# Mutating a minibinder against a reverse transcriptase zinc-binding domain-containing protein

The target is a reverse transcriptase zinc-binding domain-containing protein from *Digitaria exilis*.

Target sequence: MHLLFSCPFAQACWIYLGVLWDLSLHFDIMILRVRESFGSIIFREVIIMAMWSIWTHRNSIIFDGGSLSFMLWRRSFIEGMNSVILRVKPIMKDKINLWLSSLL

Starting binder sequence: AKLEEAEEFLEALIEVHRIEIKEDALDPEDVEDFKEILMEIAVEILKRLMKGAKKFDDDKDKAEKPEKRKERFEKRLKELKKLA

Folding the sequences together gives this model.
């Protein structure tokens, strides 16, 4: 399965977001299961921005040096979600903000 | 490893987007509002794949030719645009 889901750093990020992947399943079934348990119309935005921030963070370490940092990843993820908020209609913005406020 | 990671990410991105469209969970405006962000992400993935492919051109017959790899990624980008 993809490194965005299986590596220990990525797993910590997903656990923080409350997203639990069943990596024994085929990828499309994995997504459907998490989509059902997530239960919000913001699912696509959250998953894609989380994958993006994980991928860019891991790449910055590979190319620029440094260490994987949960705090820097979290900051990058939240910045990405705030960028989404600027481009979506108010009801989506409200749902994203409510969900972000629920994170620890 | 980095080329494989880029291809895996693009596949995952397309599949998540495809599933949400097929489930008809999103209003057309919501699809359009996020579409620009999706394409910005996909473009960045392609840029990094092309940068990595350029490095592998110096390796003999290491992997798939760069032009064919680029064509495959462009095909996947078209797939994403069609879905959006």
């Amino acid at each position: 399965m993809h490194l965005l889901f299986s590596c220990p750093f990525a797993q910590a990020c997903w656990i923080y977001l409350g997203v639990l992947w069943d990596l024994s399943l085929h990828f499309d079934i994995m997504i459907l299961r998490v989509r059902e348990s997530f239960g919000s119309i913001i699912f696509r935005e959250v998953i894609i921005m989380a994958m993006w921030s994980i991928w860019t963070h891991r790449n910055s370490i590979i190319f620029d040096g440094g260490s994987l940092s949960f705090m820097l990843w979290r900051r990058s993820f939240i910045e990405g979600m705030n960028s989404v908020i600027l481009r979506v209609k108010p009801i989506m913005k409200d749902k994203i903000n409510l969900w972000l406020s629920s994170l620890l | 490893a980095k080329l494989e990671e880029a291809e895996e990410f693009l596949e995952a991105l397309i599949e998540v987007h495809r599933i949400e469209i097929k489930e008809d969970a999103l209003d057309p405006e919501d699809v359009e509002d996020f579409k620009e962000i999706l394409m910005e992400i996909a473009v960045e993935i392609l840029k990094r794949l092309m940068k990595g492919a350029k490095k592998f051109d110096d390796d003999k017959d290491k992997a798939e030719k760069p032009e064919k790899r680029k064509e495959r990624f462009e095909k996947r980008l078209k797939e994403l645009k069609k879905l959006a």

All structures and outcomes here are computed predictions, and none is a laboratory measurement.

## Glu20Phe/Glu23Pro

The starting binder is the first reference. In its first helix, Glu20 forms a salt bridge with target Arg35 and lies against Phe43 and Arg44, while Glu23 touches target Leu32 and Arg35. Substituting phenylalanine and proline is predicted to be damaging, and no reliable complex emerges. Proline, which lacks a backbone amide hydrogen, may disrupt the helix, or the aromatic ring may fit poorly.

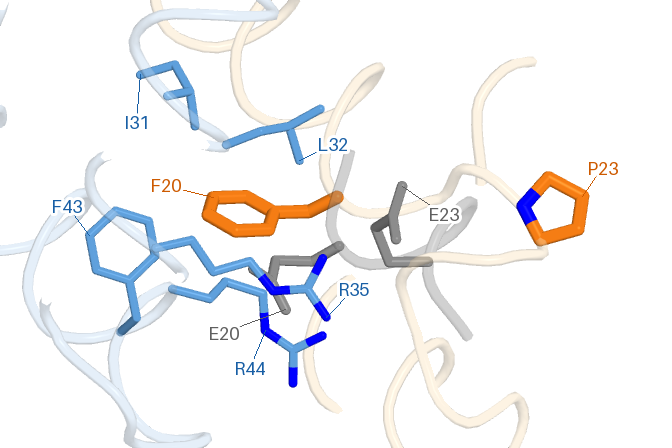
Glu20Phe/Glu23Pro near target Leu32, Arg35, Phe43 and Arg44, with old side chains gray, new ones orange and target residues blue. Each close-up shows one of several predicted models, with close polar atoms joined by dashes; the discussion ignores those that don't recur across predictions.

## Glu15Lys/Phe34His

Binder Glu15 touches target Phe27 and Ile31, close to the like charge of Asp28. Phe34, in the second helix, contacts target Arg44, Glu45, Ile48, Met49 and Val84. The mutant underperforms in silico, and its placement is uncertain. Lysine should relieve the charge repulsion, so a polar histidine in a partly hydrophobic site is the likelier cause.

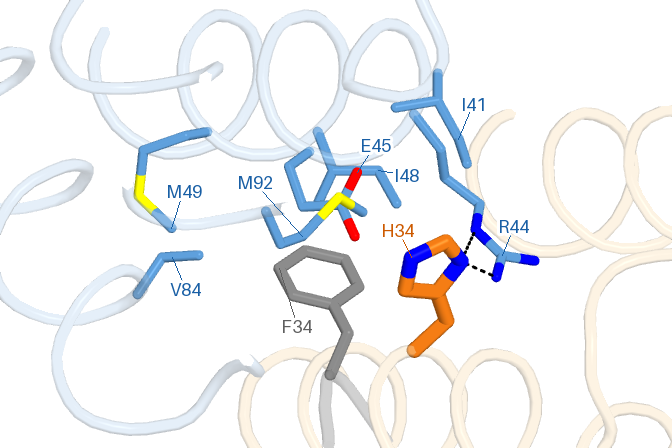
Phe34His beside target Arg44, Glu45, Ile48, Met49 and Val84.

## Phe9Tyr/Glu15Trp

Binder Phe9 sits among target Leu4, Met51, Trp52 and Trp55, and Glu15 lies against target Phe27 and Ile31. Enlarging both is predicted to be damaging. The model finds no convincing arrangement, perhaps because the tyrosine hydroxyl is buried without a partner or the tryptophan lacks room.

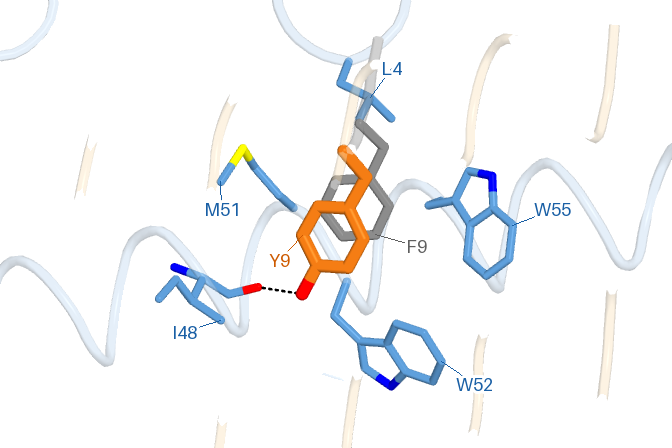
Phe9Tyr among target Leu4, Met51, Trp52 and Trp55.

## Ala12Leu/Ile41Met

Binder Ala12 touches target Phe27 and Met51, and Ile41 rests on target Trp52. This mutant outperforms the reference in silico and replaces it.

Leu12 contacts target His2 and Phe27, while Met41 reaches Ile48 and Met49 as well as Trp52. Binder Leu13 and Val16 also pick up target Met51, although Glu5 loses its salt bridge to target Arg58. The longer side chains probably fill hydrophobic space better, but their contributions cannot be separated.

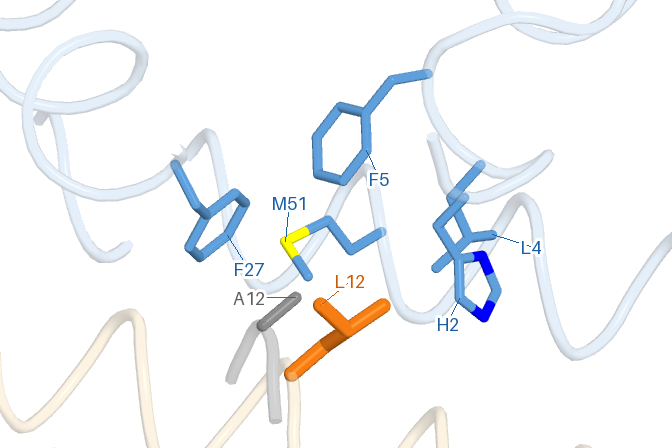
Ala12Leu near target His2, Phe27 and Met51.

## His17Ser/Ile45Leu

Binder His17 only grazes target Arg44 and Ile48, whereas Ile45 lies against target Trp52 and Trp55. The pair of mutations is predicted to be tolerated, with no clear gain, so the reference stays. Ser17 brushes Ile48, and Leu45 keeps both tryptophans, suggesting that either aliphatic shape suits this surface.

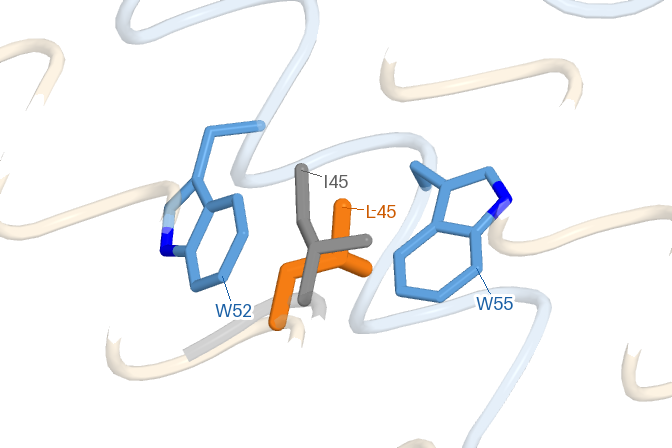
Ile45Leu against target Trp52 and Trp55.

## Ala6Leu/Leu13Lys

In the binder's first helix, Ala6 touches target Trp55 and Leu13 touches target Met51. The mutant is predicted to be severely damaging, leaving no dependable complex. Lysine would bring a charge into a hydrophobic part of the interface, and leucine may be too large beside the tryptophan.

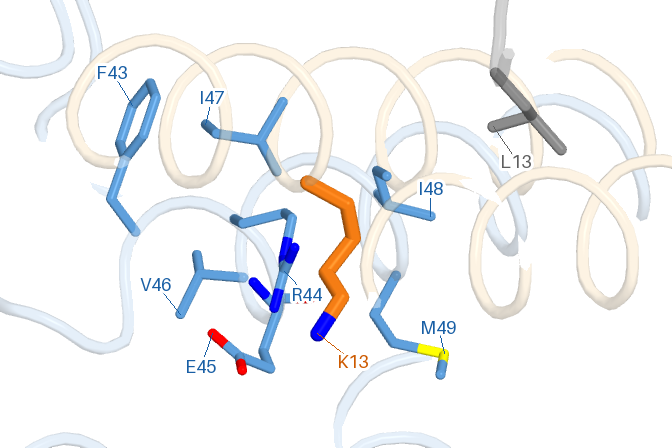
Leu13Lys, with the mutant laid onto the reference pose, near target Arg44, Ile47 and Ile48.

## Glu23Ala/Phe34Ala/Phe56Ile

Binder Glu23 now touches target Leu32, Phe34 contacts target Arg44, Glu45 and Ile48, and Phe56 meets target Phe63. With all three made smaller, the mutant underperforms in silico and cannot be placed with confidence. Lost packing is a plausible cause, especially where alanine replaces the ring at position 34.

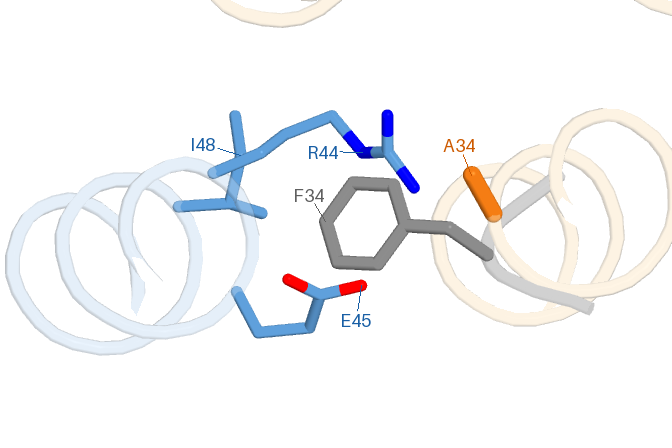
Phe34Ala beside target Arg44, Glu45 and Ile48.

## Met41Ala/Ile45Leu/Phe56Glu

Along the binder's second helix, Met41 contacts target Ile48, Met49 and Trp52, Ile45 contacts Trp52 and Trp55, and Phe56 contacts Phe63. This combination underperforms by a wide margin in silico, with no trustworthy docking. Because Leu45 was tolerated earlier, suspicion falls on the truncation at position 41 and the new charge at 56.

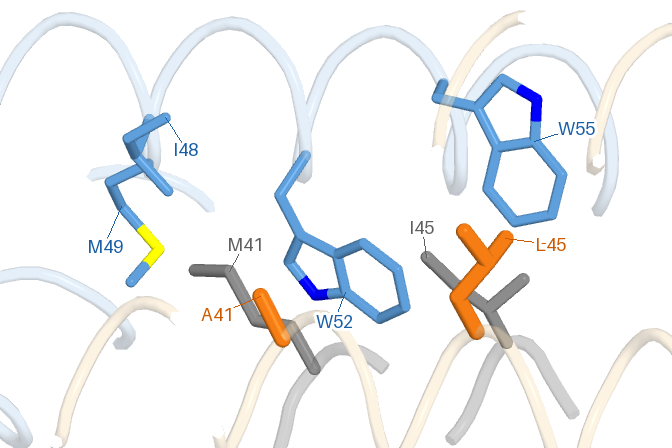
Met41Ala/Ile45Leu near target Ile48, Met49, Trp52 and Trp55.

## Ala1Ser/Glu23Ala

Binder Ala1 has no lasting contact with the target, and Glu23 touches target Leu32. These mutations are predicted to be advantageous and are carried forward.

Ser1 remains free and Ala23 only skims Leu32. Elsewhere, binder His17 settles against target Arg44 and Asp33 against target Val88. The contacts at the mutated sites do not explain the gain, but it suggests that Ala23 was not the problem in the earlier triple mutant.

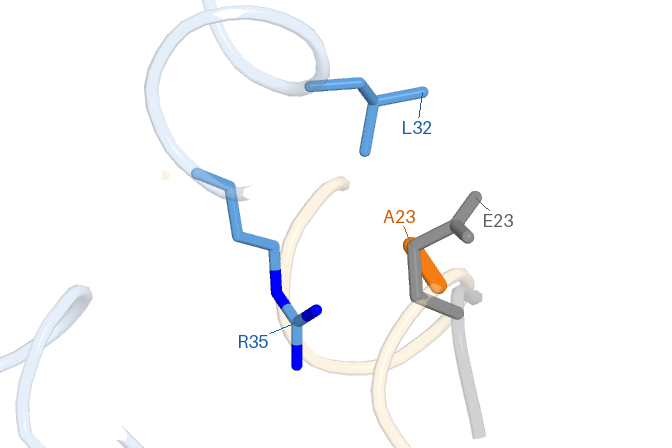
Glu23Ala near target Leu32 and Arg35.

## Asp33Ser/Lys60Gly

Binder Asp33 rests on target Val88, while Lys60 lies in a loop with no steady target partner. The mutant underperforms in silico. Ser33 makes only glancing contact with Arg87 and Val88, and binder His17 slips off target Arg44. Thinner packing may be responsible, as may a loop loosened by glycine.

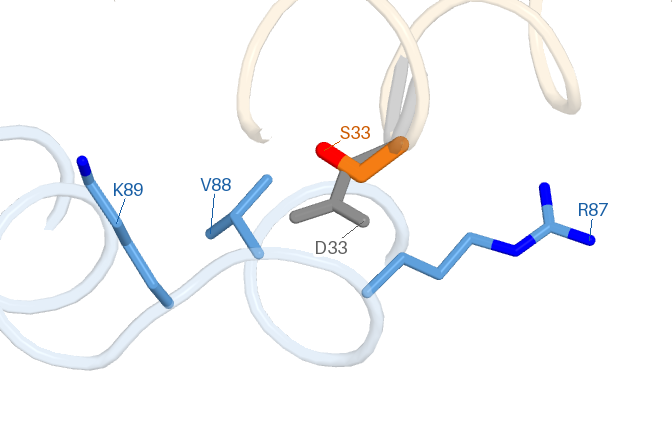
Asp33Ser beside target Arg87, Val88 and Lys89.

## Leu12Arg/Phe34Trp/Leu38Tyr

Binder Leu12 touches target Met1 and Phe27. Phe34 contacts target Arg44, Glu45, Ile48 and Val84, and Leu38 shares Ile48. The three mutations are predicted to be highly damaging, and no credible complex forms in the model. Arginine puts a charge on a hydrophobic patch, while two larger rings may crowd Ile48.

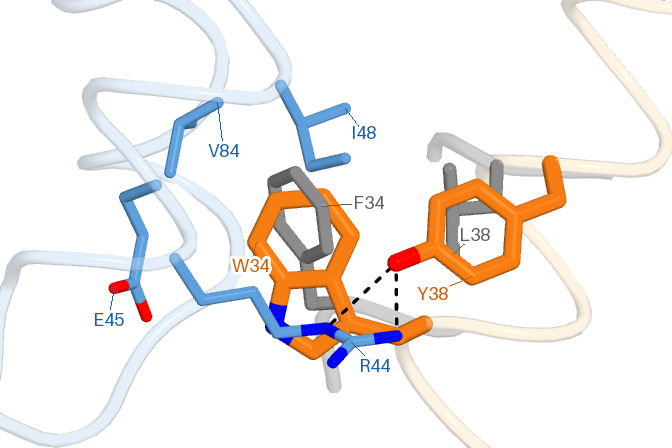
Phe34Trp/Leu38Tyr near target Arg44, Glu45, Ile48 and Val84.

## Glu15Ser/Glu40Asp

Binder Glu15 lies against target Phe27, and Glu40 forms a salt bridge with target Arg87. Shortening both is predicted to be damaging. Ser15 and Asp40 keep those interactions, although binder His17 loses target Arg44. The contacts offer little explanation.

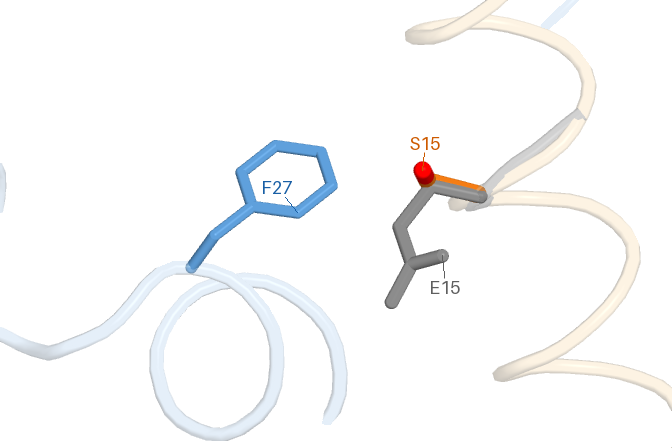
Glu15Ser beside target Phe27.

## Glu20Leu/Leu26Val

Binder Glu20 pairs with target Arg35 and touches Phe43 and Arg44, and the loop residue Leu26 also touches Arg44. In silico the mutant performs about as well as the reference, which is retained.

Leu20 gives up the salt bridge but keeps the packing and adds target Ile31, while Val26 stays on Arg44. Hydrophobic contact apparently compensates, so the lost charge alone is unlikely to explain the Glu20Phe/Glu23Pro result.

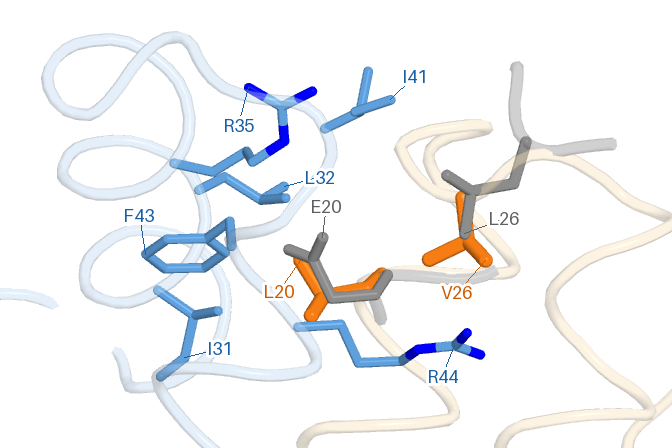
Glu20Leu/Leu26Val near target Ile31, Arg35, Phe43 and Arg44.

## Phe34Leu/Glu40Asp

Binder Phe34 contacts target Arg44, Glu45, Ile48 and Val84, and Glu40 pairs with target Arg87. The mutant outperforms in silico and becomes the reference.

Leu34 keeps all but Val84, and Asp40 preserves the salt bridge. Binder Glu29 gains target Lys89, while His17 loses its packing on target Arg44 and Asp30 its backbone hydrogen bond there. Since Asp40 also appeared in an underperforming mutant, Leu34 is the likelier contributor, though it is not tested alone. A medium-sized hydrophobic residue may fit here better than histidine, alanine or tryptophan.

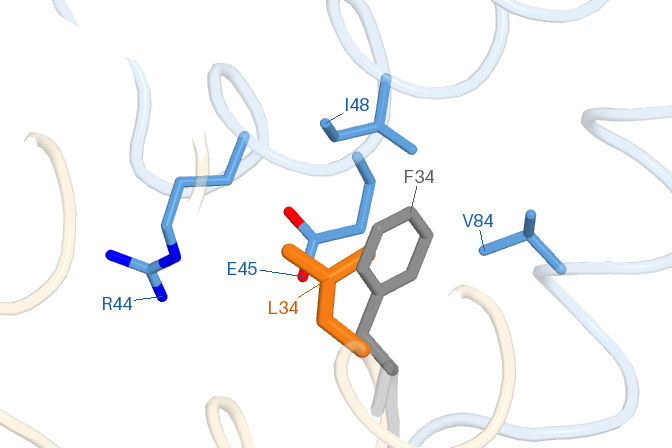
Phe34Leu beside target Arg44, Glu45, Ile48 and Val84.

## Lys2Val/Leu12Phe/Arg48Met

In this reference, binder Lys2 has no steady partner. Leu12 touches target His2, Phe5, Phe27 and Met51, and Arg48 lies on target Trp55 and Thr56. The triple mutation is predicted to be advantageous and is kept.

Phe12 nestles among target Phe5, Trp21, Phe27, Ile31, Ile47 and Met51. Val2 meets target Ile62 and Phe63, and Met48 spans Trp55, Asn59 and Phe63. Binder Glu5 regains its salt bridge to target Arg58, and Glu8 hydrogen-bonds to target His2. Better coverage of hydrophobic surface at all three sites may contribute.

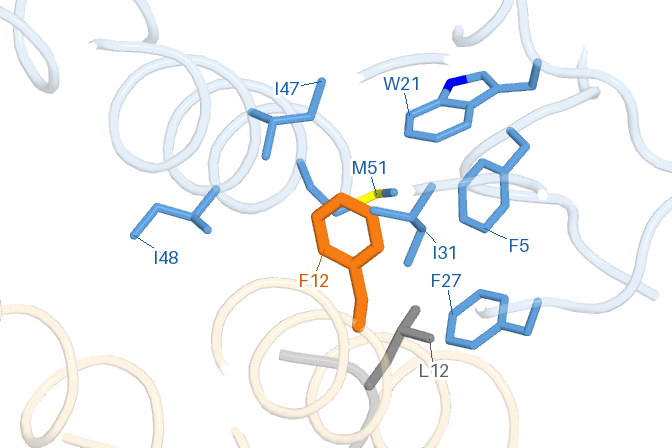
Leu12Phe among target Phe5, Trp21, Phe27, Ile31, Ile47 and Met51.

## Phe12Leu/Phe56Thr

Binder Phe12 fills the pocket around target Trp21 and Phe27, while Phe56 now has no regular target contact. The mutant underperforms in silico.

Leu12 keeps target Phe5, Phe27 and Met51 but misses Trp21, Ile31 and Ile47. The binder's polar links to target Arg58 and His2 also disappear. An underfilled pocket is the likely reason, although Thr56, which stays clear of the target, could weaken its own helix.

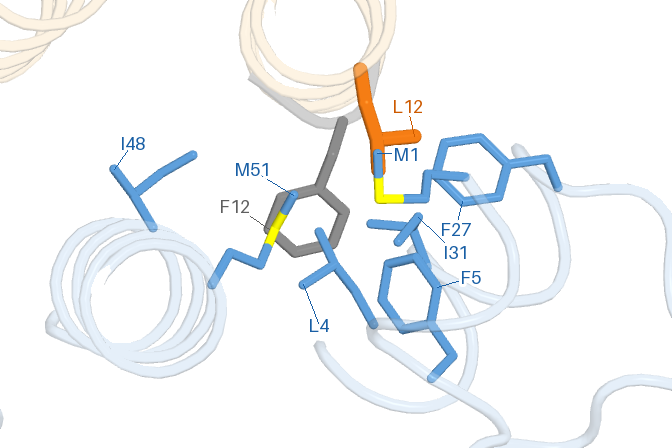
Phe12Leu near target Phe5, Phe27, Ile31 and Met51.

## Phe12Leu/Ile19Thr/Glu64Lys

Binder Phe12 occupies the same pocket, Ile19 rests on target Ile31 and Leu32, and Glu64 sits in a loop without a steady target partner. This mutant is predicted to be strongly damaging.

Leu12 again misses target Trp21, Ile31 and Ile47, and binder Glu8 loses target His2 and Phe5. Thr19 keeps its neighbors and adds target Asp28, while Lys64 stays free. The larger decline may reflect a polar threonine on hydrophobic surface, though an indirect effect of Lys64 cannot be excluded.

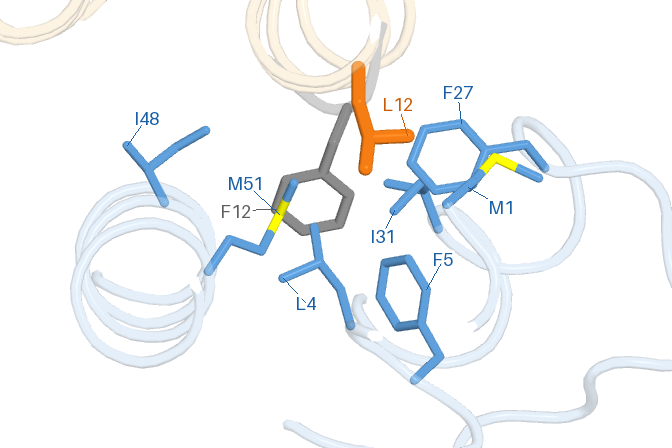
Phe12Leu near target Met1, Phe5, Phe27, Ile31 and Met51.

## The final design

The best design is the reference produced by Lys2Val/Leu12Phe/Arg48Met. Relative to the start it carries Ala1Ser/Lys2Val/Ala12Phe/Glu23Ala/Phe34Leu/Glu40Asp/Ile41Met/Arg48Met. It far outperforms the starting binder in silico, and its interface is predicted with confidence.

Final binder sequence: SVLEEAEEFLEFLIEVHRIEIKADALDPEDVEDLKEILMDMAVEILKMLMKGAKKFDDDKDKAEKPEKRKERFEKRLKELKKLA

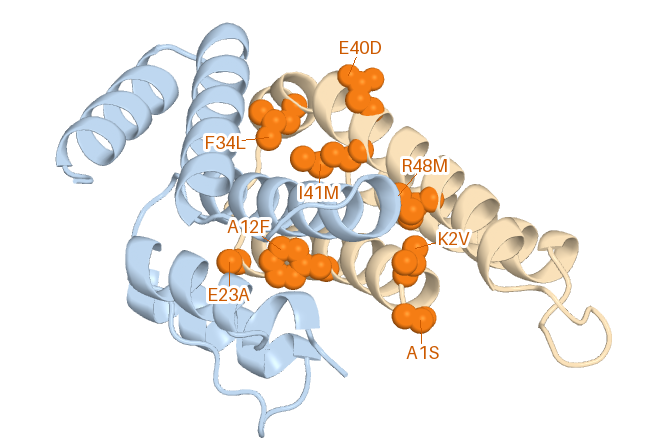
The whole final complex, with the target pale blue, the binder pale orange and side chains that differ from the start as orange spheres.

## What the target wants from a binder

The predictions favor two helices covering a broad hydrophobic surface. On the first, they favor phenylalanine at binder position 12, reaching target Trp21 and Ile47, and Phe9 against target Met51, Trp52 and Trp55. Nonpolar Leu13, Val16 and Ile19 cover target Ile48, Ile31 and Leu32, with a small alanine at position 6.

On the second helix, they favor leucine at 34, methionine at 41, and isoleucine or leucine at 45. Binder Met48 and Val2 extend the hydrophobic cover to target Phe63. Around this core, acidic binder residues meet the target's basic ones: Glu5 with Arg58, Glu20 with Arg35, Asp27 and Asp30 with Lys89, and Glu36 with Arg87. Position 20 also accepts leucine.

The predictions disfavor charges at binder positions 12 and 13, added polar groups at 9, 19 and 34, alanine at 34 or 41, larger rings at 34 and 38, and proline at 23. Because every mutant combines several changes, these preferences remain inferences.